# Designing a minibinder against a bacterial CoA-binding protein

The target was a bacterial CoA-binding protein.

Target sequence: MGGSRPVWRPVVRVMVIGASSDRAKFGNKAVRAYAALGHEVVPINPKGGRIEGVPVVGSIGEAEGPFDLASLYLPAEPGLEAVRALAERGDVAELWLNPGADDPRVVEAAEQVGLRVVQACSIMAVGPMPSDG

Starting minibinder: SEESYEEVIIKAMFALQLAHFRLRRGAPKEDIRRALWETVERLKRAYKKAKAAGREKEAEEAAELLRAAFGFLYYLLGDEDALREYHELFNQ

Predicted starting complex, target first:
């Protein structure tokens, strides 16, 4: 049976929503980290321009897809708008919520539109190592 | 030429997030394991350097990421070396 599932690719294409030119903000650190790890990064910021040498796209809707995931660095209200824009695209399956962007309203909205929500804190806590003794 | 403490921590955070993504998307487990062990080695150096310098906040920050990386390796990839390294590093 011939499958139509996507071929796995070693390079991940990441939309960074709420990207920033301020190197102290996680929206900048994310652009730098994904690039340093060898992945494709599309920063999203209405101001446009370049962030860490990477061309910025002004809106979620204008970014050329497909994307493997979107990473969110915005507070709740613009985060809700980002969820709606991602739902309209239909090509982004996972939304990664970082601390400060993981308001329960955003989580709920994302799940309601069928996005797989990944909260950064839950990834860090895989489980306690065996230490009974 | 040397990675700063901040670069090590930030790259490790995103490497862990990507490891979870890659596992769900069917990436070869050996590729994920190799990348995480590289991350663990960088974190171990940062942790030991911070401990030696009395920088307890940095040491704890690196330790949290180390625990997460070891947990991923052990529970999700079945890497028994991760459990041994965890205890050698933290339960001396």
């Amino acid at each position: 049976m011939g499958g139509s599932r996507p071929v796995w690719r070693p390079v991940v294409r990441v939309m960074v929503i709420g990207a920033s030119s301020d190197r102290a903000k996680f929206g900048n650190k994310a652009v730098r980290a994904y690039a340093a790890l060898g992945h494709e990064v599309v920063p999203i910021n209405p101001k446009g321009g370049r962030i860490e040498g990477v061309p910025v796209v002004g809106s979620i809707g204008e970014a050329e897809g497909p994307f493997d995931l979107a990473s969110l660095y915005l507070p709740a209200e613009p985060g809700l708008e980002a969820v709606r824009a991602l739902a309209e695209r239909g090509d982004v399956a996972e939304l990664w919520l970082n601390p400060g962007a993981d308001d329960p309203r955003v989580v709920e909205a994302a799940e309601q539109v069928g996005l797989r929500v990944v909260q950064a804190c839950s990834i860090m806590a895989v489980g306690p190592m065996p230490s009974d003794g | 030429s040397e990675e700063s403490y901040e670069e090590v921590i930030i790259k490790a955070m995103f490497a862990l997030q990507l490891a979870h993504f890659r596992l769900r998307r069917g990436a070869p487990k050996e590729d994920i394991r190799r990348a995480l062990w590289e991350t663990v080695e960088r974190l171990k150096r940062a942790y030991k350097k911070a401990k030696a310098a009395g920088r307890e906040k940095e040491a704890e920050e690196a330790a949290e990421l180390l625990r997460a990386a070891f947990g991923f390796l052990y529970y999700l990839l079945g890497d028994e070396d991760a459990l041994r390294e965890y205890h050698e590093l933290f339960n001396q």

All structures and effects on binding described here were computed, and none has been tested by experiment.

1. The first variant changed the binder's E to Y at position 6 and F to L at position 14. It was predicted to bind worse, so the starting design remained the baseline. In the binder's first helix, E6 had formed a salt bridge with target K29, which the uncharged tyrosine only grazed. L14 kept target A33 and Y34 but lost A30. Either change could have been responsible.

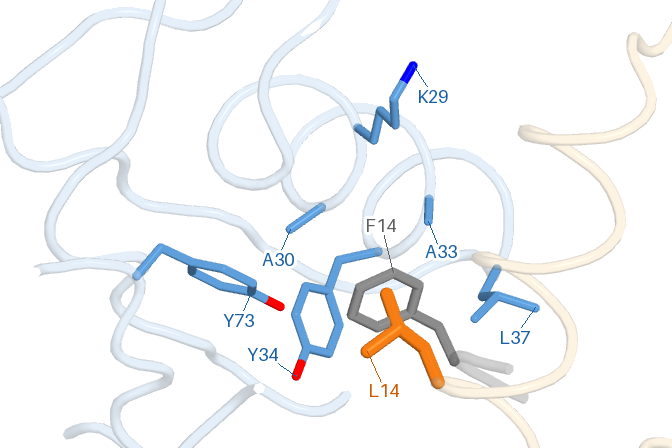
F to L at position 14 near target A30, A33 and Y34, with the old side chain gray, the new one orange and target residues blue. Each close-up shows one of several predicted models, with close polar atoms joined by dashes; only those that persist from model to model count as bonds in the text.

2. Changing L to W at position 18 and Y to F at position 74 decreased predicted affinity. Binder L18 had rested against target V12 and Y34; tryptophan kept V12 and reached W8, L37 and H39, but left Y34. F74, in the binder's third helix, still met target M129 and P130. A wider reach brought no net gain, and the baseline stood.

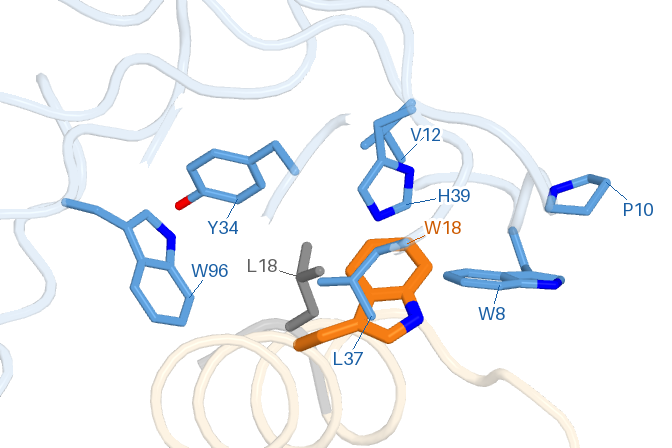
L to W at position 18, with target W8, V12, Y34, L37 and H39.

3. L to F at position 18, with Y to Q at position 74, was predicted to be harmful and was dropped. Phenylalanine kept leucine's partners and added target V14, L37, H39 and W96. Glutamine, however, lost hold of target M129 and P130, nonpolar residues that probably suit a ring better than an amide. Binder H20 also lost its hydrogen bond to the backbone of target I123.

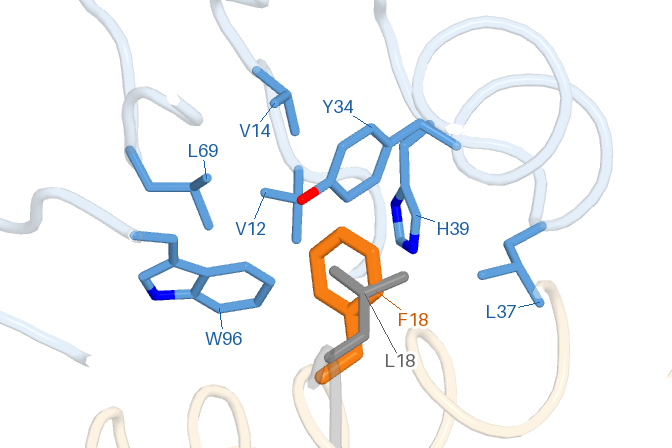
L to F at position 18, with target V12, V14, Y34, L37, H39 and W96.

4. With K to Q at position 11 and A to K at position 68, the design was predicted to bind better and became the baseline. Binder Q11 lay against target A33 as well as A36, perhaps because a shorter, neutral side chain sits more easily on these alanines. K68 gave up alanine's contact with target M124 and only brushed I123, so its contacts offered no explanation for the gain.

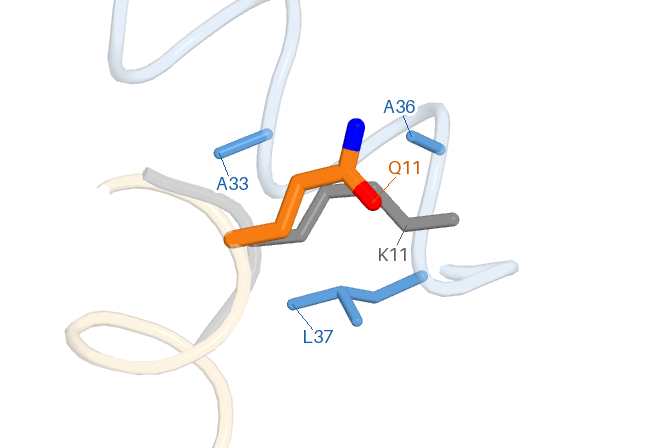
K to Q at position 11, with target A33, A36 and L37.

5. The next variant combined L to F at position 18 with R to H at position 24. Predicted affinity decreased sharply, and neither was kept. This time binder F18 touched target V12 and H39 but not Y34. H24 hydrogen-bonded to target R116, at the expense of arginine's salt bridge with target E94. A new bridge from binder R25 to target D68 apparently could not compensate.

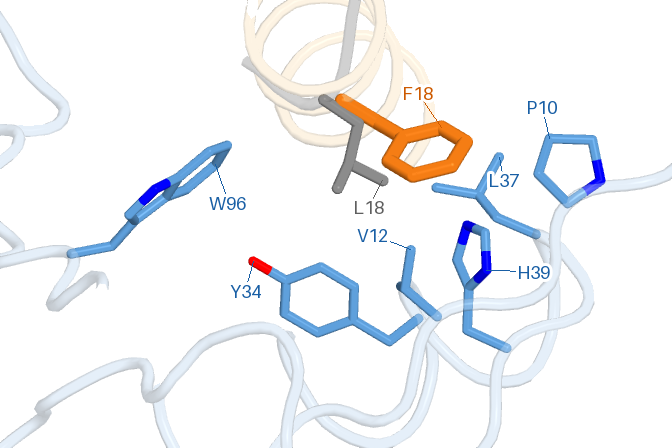
L to F at position 18, with target V12, Y34 and H39.

6. R to N at position 24 and P to V at position 28 were predicted to be damaging together, leaving the baseline in place. Short and neutral, asparagine lost the salt bridge to target E94 and made only glancing contact with R116. In the binder loop after the first helix, valine failed to hold target W8, where proline's ring had rested.

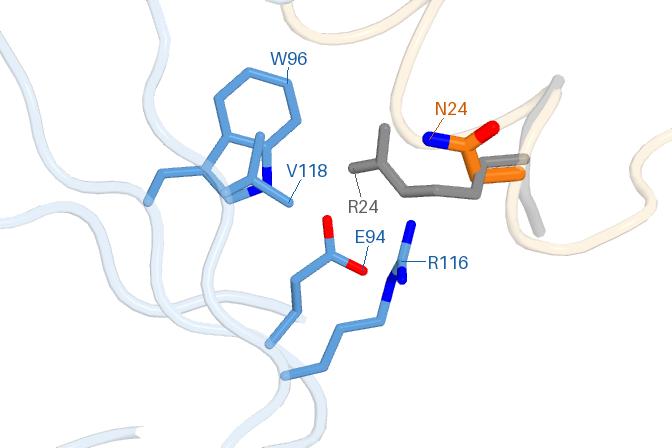
R to N at position 24, with target E94 and R116.

7. A variant with F to N at position 21 and R to M at position 24 was predicted to bind much worse and was discarded. Binder F21 had covered target V12, D68, L69, E94 and W96, largely a strand surface. Asparagine kept only L69 and a hydrogen bond to E94, while methionine could not pair with that carboxylate. Losing nonpolar cover and a salt bridge side by side likely explained the drop.

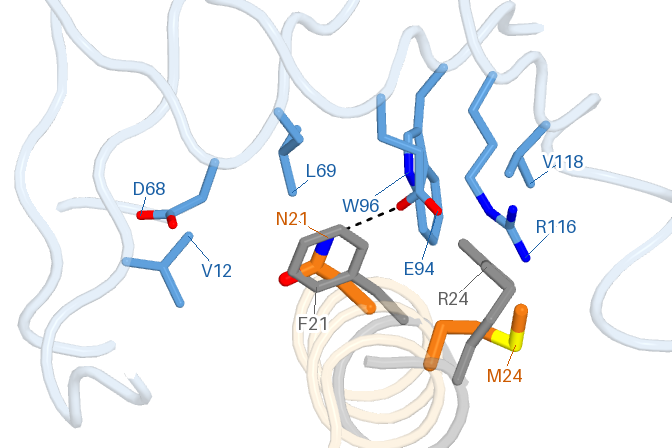
F to N at position 21 and R to M at position 24, with target V12, L69, E94 and W96.

8. Pairing R to N at position 24 with K to L at position 68 decreased predicted affinity, so the baseline held. Leucine settled against target M124 and A125, making more contact than lysine had. Asparagine again lost the bridge to target E94, the feature shared with variant 6 and a plausible cause.

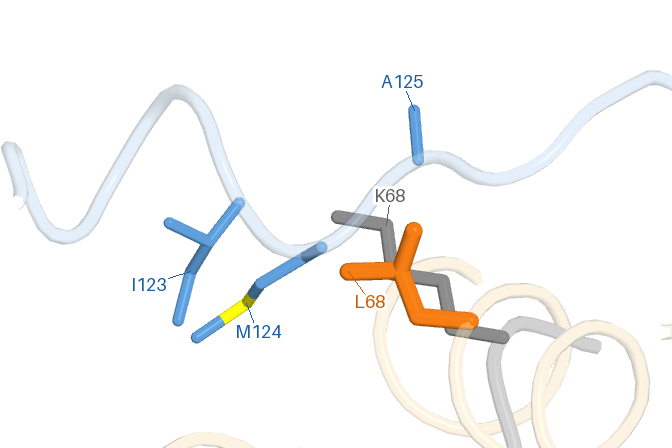
K to L at position 68, with target I123, M124 and A125.

9. K to A at position 68 and H to E at position 87 gave a design predicted to bind worse, which was set aside. Alanine regained target M124. In the binder's fourth helix, H87 had hydrogen-bonded to the backbone of target P130 and touched S131 and D132; glutamate kept only S131. An acid near D132 may have been unwelcome, although the reversal at position 68 could also have contributed.

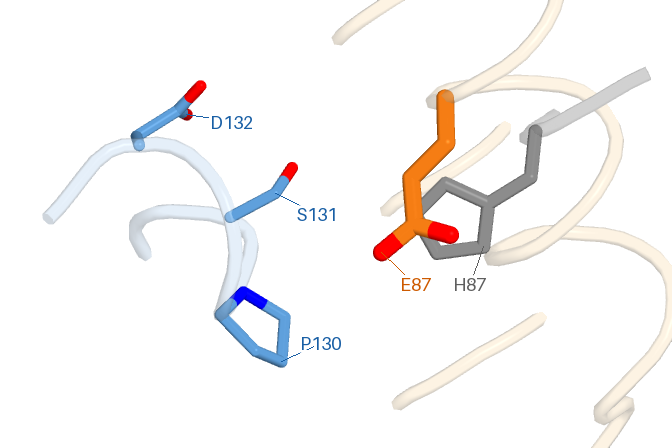
H to E at position 87, with target P130, S131 and D132.

10. The changes A to E at position 15 and F to Y at position 21 were predicted to be tolerated, with no clear gain, and were not adopted. Glutamate loosened alanine's contact with target L37. Tyrosine retained target V12, L69, E94 and W96 and traded D68 for W8, suggesting that an aromatic ring preserved what mattered here.

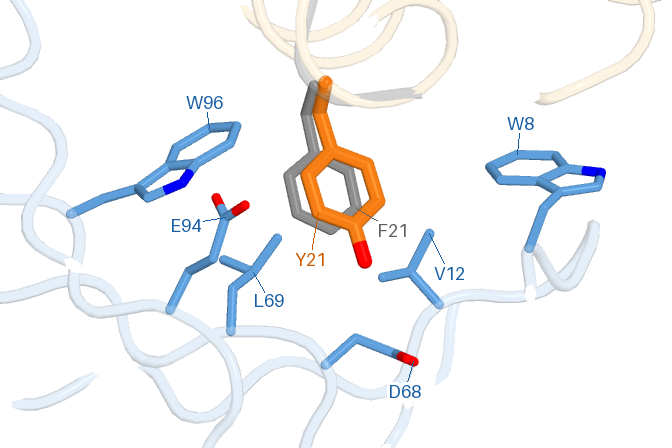
F to Y at position 21, with target W8, V12, L69, E94 and W96.

11. When F to I at position 21 accompanied R to E at position 22, predicted affinity decreased and the baseline stayed. Isoleucine reached only target L69 and W96, so being hydrophobic was perhaps not enough without the breadth of a ring. Glutamate lay against target V12, a poor partner for a charge, where arginine had loosely touched W8, P10 and V12.

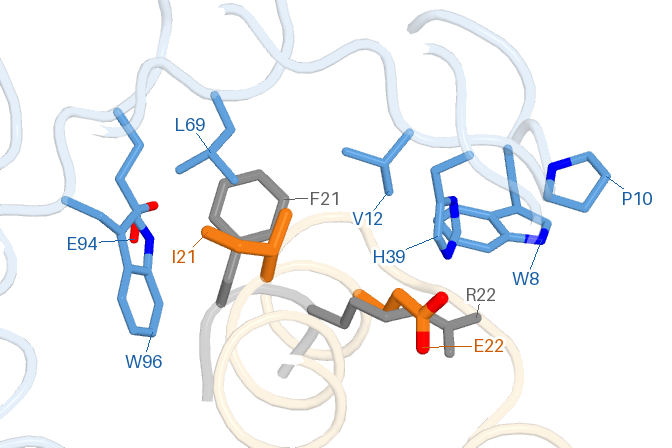
F to I at position 21 and R to E at position 22, with target W8, V12, L69 and W96.

12. R to N at position 24, now with Y to I at position 74, was predicted to be very harmful and was rejected. Asparagine had no lasting partner. Isoleucine kept target P130 but lost M129, as did binder F70 and L83. The penalty exceeded those of variants 6 and 8, hinting that uncovering the methionine added to the cost of the missing salt bridge.

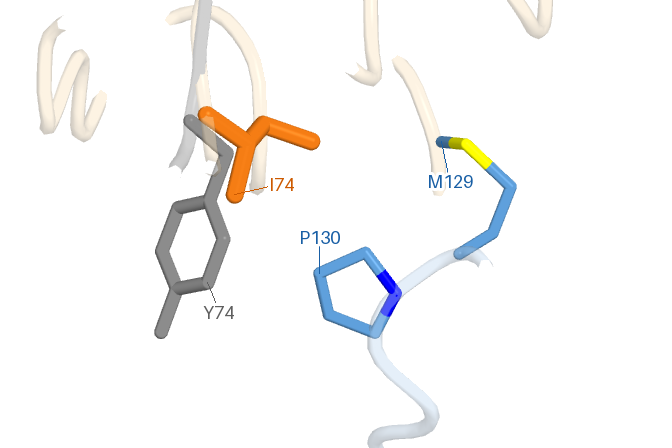
Y to I at position 74, with target M129 and P130.

13. F to A at position 14 and R to Q at position 25 increased predicted affinity, giving a new baseline. Alanine kept only target Y34, but binder I10 gained target R32 and A33, and binder E6 formed a salt bridge with R32. Removing the ring may have let the helices settle differently, as leucine had not. Glutamine gave up a bridge to target E94 but also removed a positive charge near target R116.

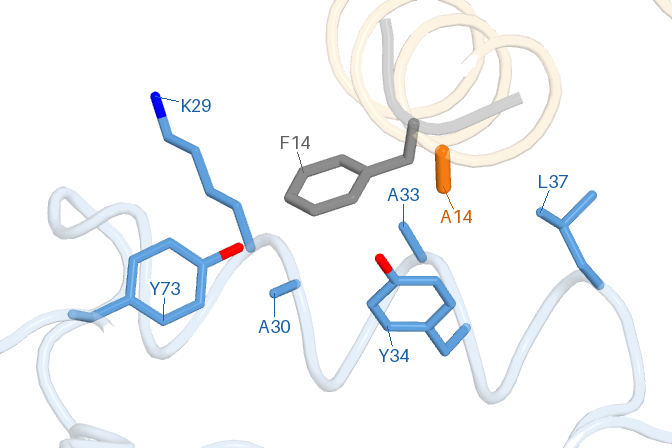
F to A at position 14, with target A30, A33 and Y34.

14. The variant with F to R at position 21 and L to F at position 76 was predicted to bind far worse and went no further. The complex could not be modeled reliably, so no new contacts could be read. Binder L76 had touched target V126. Placing a charge on the nonpolar surface under binder F21 was a plausible cause, though not an isolated one.

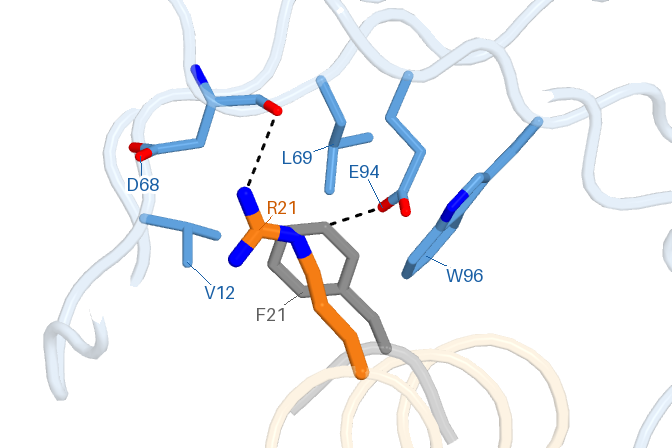
F to R at position 21, with target V12, D68, L69, E94 and W96.

15. Q to G at position 17 and H to K at position 87 were predicted to be harmless but no improvement, and the baseline was retained. Glycine lost glutamine's hydrogen bond to target Y34 and most of its contact with W96 and I123. Lysine merely skimmed target P130 and S131. The contacts did not explain why these losses cost so little.

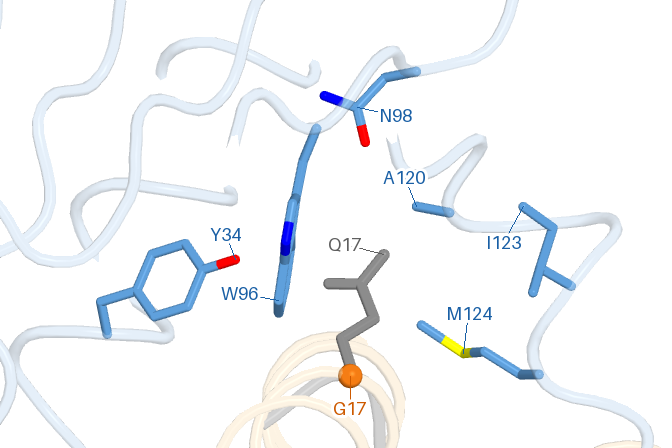
Q to G at position 17, with target Y34, W96 and I123.

16. Q to G at position 17, this time with Y to H at position 75, was predicted to be advantageous and became the baseline. Glycine again made little contact. Histidine kept tyrosine's hydrogen bond to the backbone of target P128 and its contact with V126, gained G127, and released M129 and P130. The smaller ring may have fitted this loop better, but neither change was tried alone.

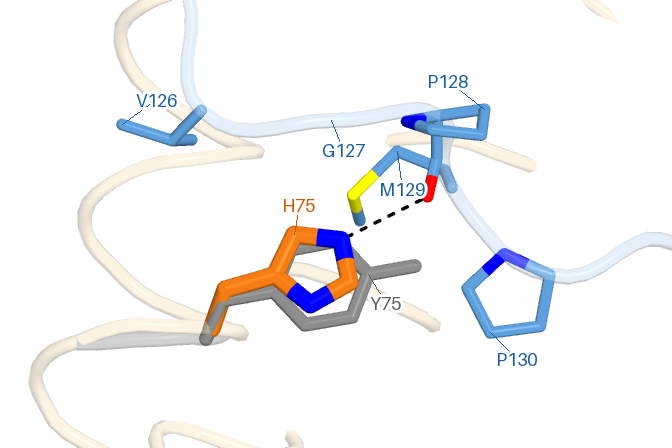
Y to H at position 75, with the target loop from V126 to P130.

17. Changing Q to F at position 11 and G to W at position 71 greatly decreased predicted affinity, and both were discarded. Tryptophan added contact with target V126, G127 and M129, including a backbone hydrogen bond to G127. Phenylalanine lost target A36, while binder E6 and I10 both lost target R32. The added bulk may have displaced the first helix.

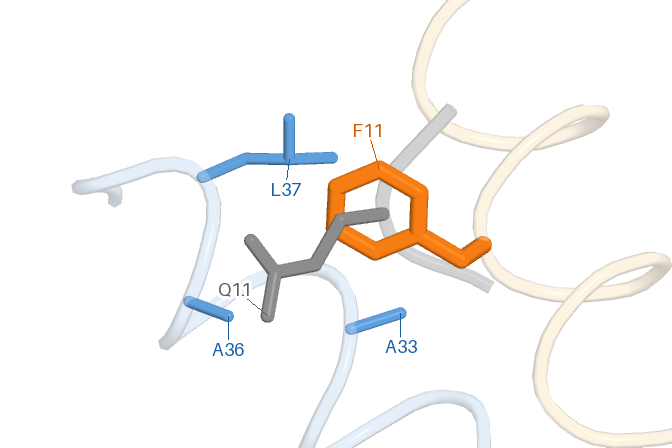
Q to F at position 11, with target A33, A36 and L37.

18. Q to L at position 11 plus H to W at position 75 was predicted to be severely damaging, so the baseline was unchanged. Leucine kept target L37 but lost A33 and A36, and binder E6 and I10 again left target R32. Tryptophan preserved the hydrogen bond to target P128 but exchanged G127 for P130. The repeated shift pointed toward a hydrophobic residue at position 11, without proving it responsible.

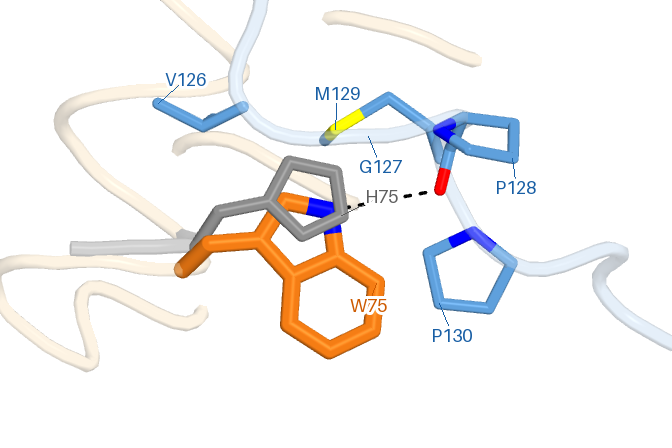
H to W at position 75, with target V126, G127, P128 and P130.

19. With A to L at position 15 and R to W at position 22, predicted affinity increased, and both were kept. Leucine, like alanine, hardly met target L37. Tryptophan gave up arginine's hydrogen bond to the backbone of target P10 but lay against W8, V12 and H39, an aromatic and nonpolar patch that probably suited the indole. Binder H20 also gained a backbone hydrogen bond to target A125.

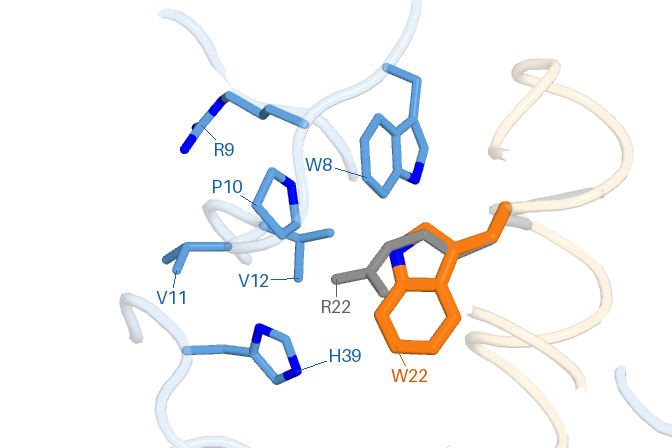
R to W at position 22, with target W8, P10, V12 and H39.

Variant 19 was the best design overall. It carried the changes from variants 4, 13, 16 and 19 and was predicted to bind far better than the start, with a confidently modeled interface.

Final minibinder: SEESYEEVIIQAMALLGLAHFWLRQGAPKEDIRRALWETVERLKRAYKKAKAAGREKEAEEAAELLRKAFGFLYHLLGDEDALREYHELFNQ

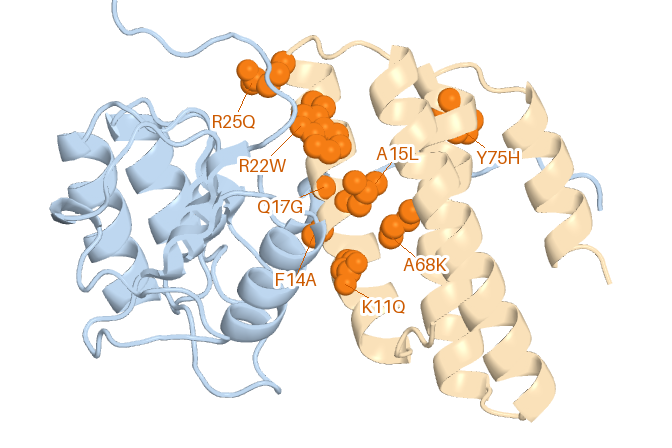
The final complex, with the target pale blue, the binder pale orange and side chains that differ from the start as orange spheres.

Because changes came in pairs, the preference at each binder position was an inference. The predictions favored an aromatic ring at 21, over target V12, L69 and W96, with arginine at 24 to pair with target E94. Beside them, they favored tryptophan at 22 against target W8 and H39, and leucine rather than a ring at 18. Along the target helix, the preferred arrangement was glutamate at 6 near R32, isoleucine at 10, glutamine at 11 and a small alanine at 14. On the target loop from M124 to D132, it was lysine at 68, tyrosine at 74 over M129 and P130, and histidine at 75 bonding to the backbone.

The predictions argued against losing the ring at 21 or the charge at 24, and against uncovering target M129. They also disfavored large hydrophobic residues at 11, tryptophan at 71 or 75, and acids at 22 or 87, since a larger side chain or an extra contact often brought no predicted gain.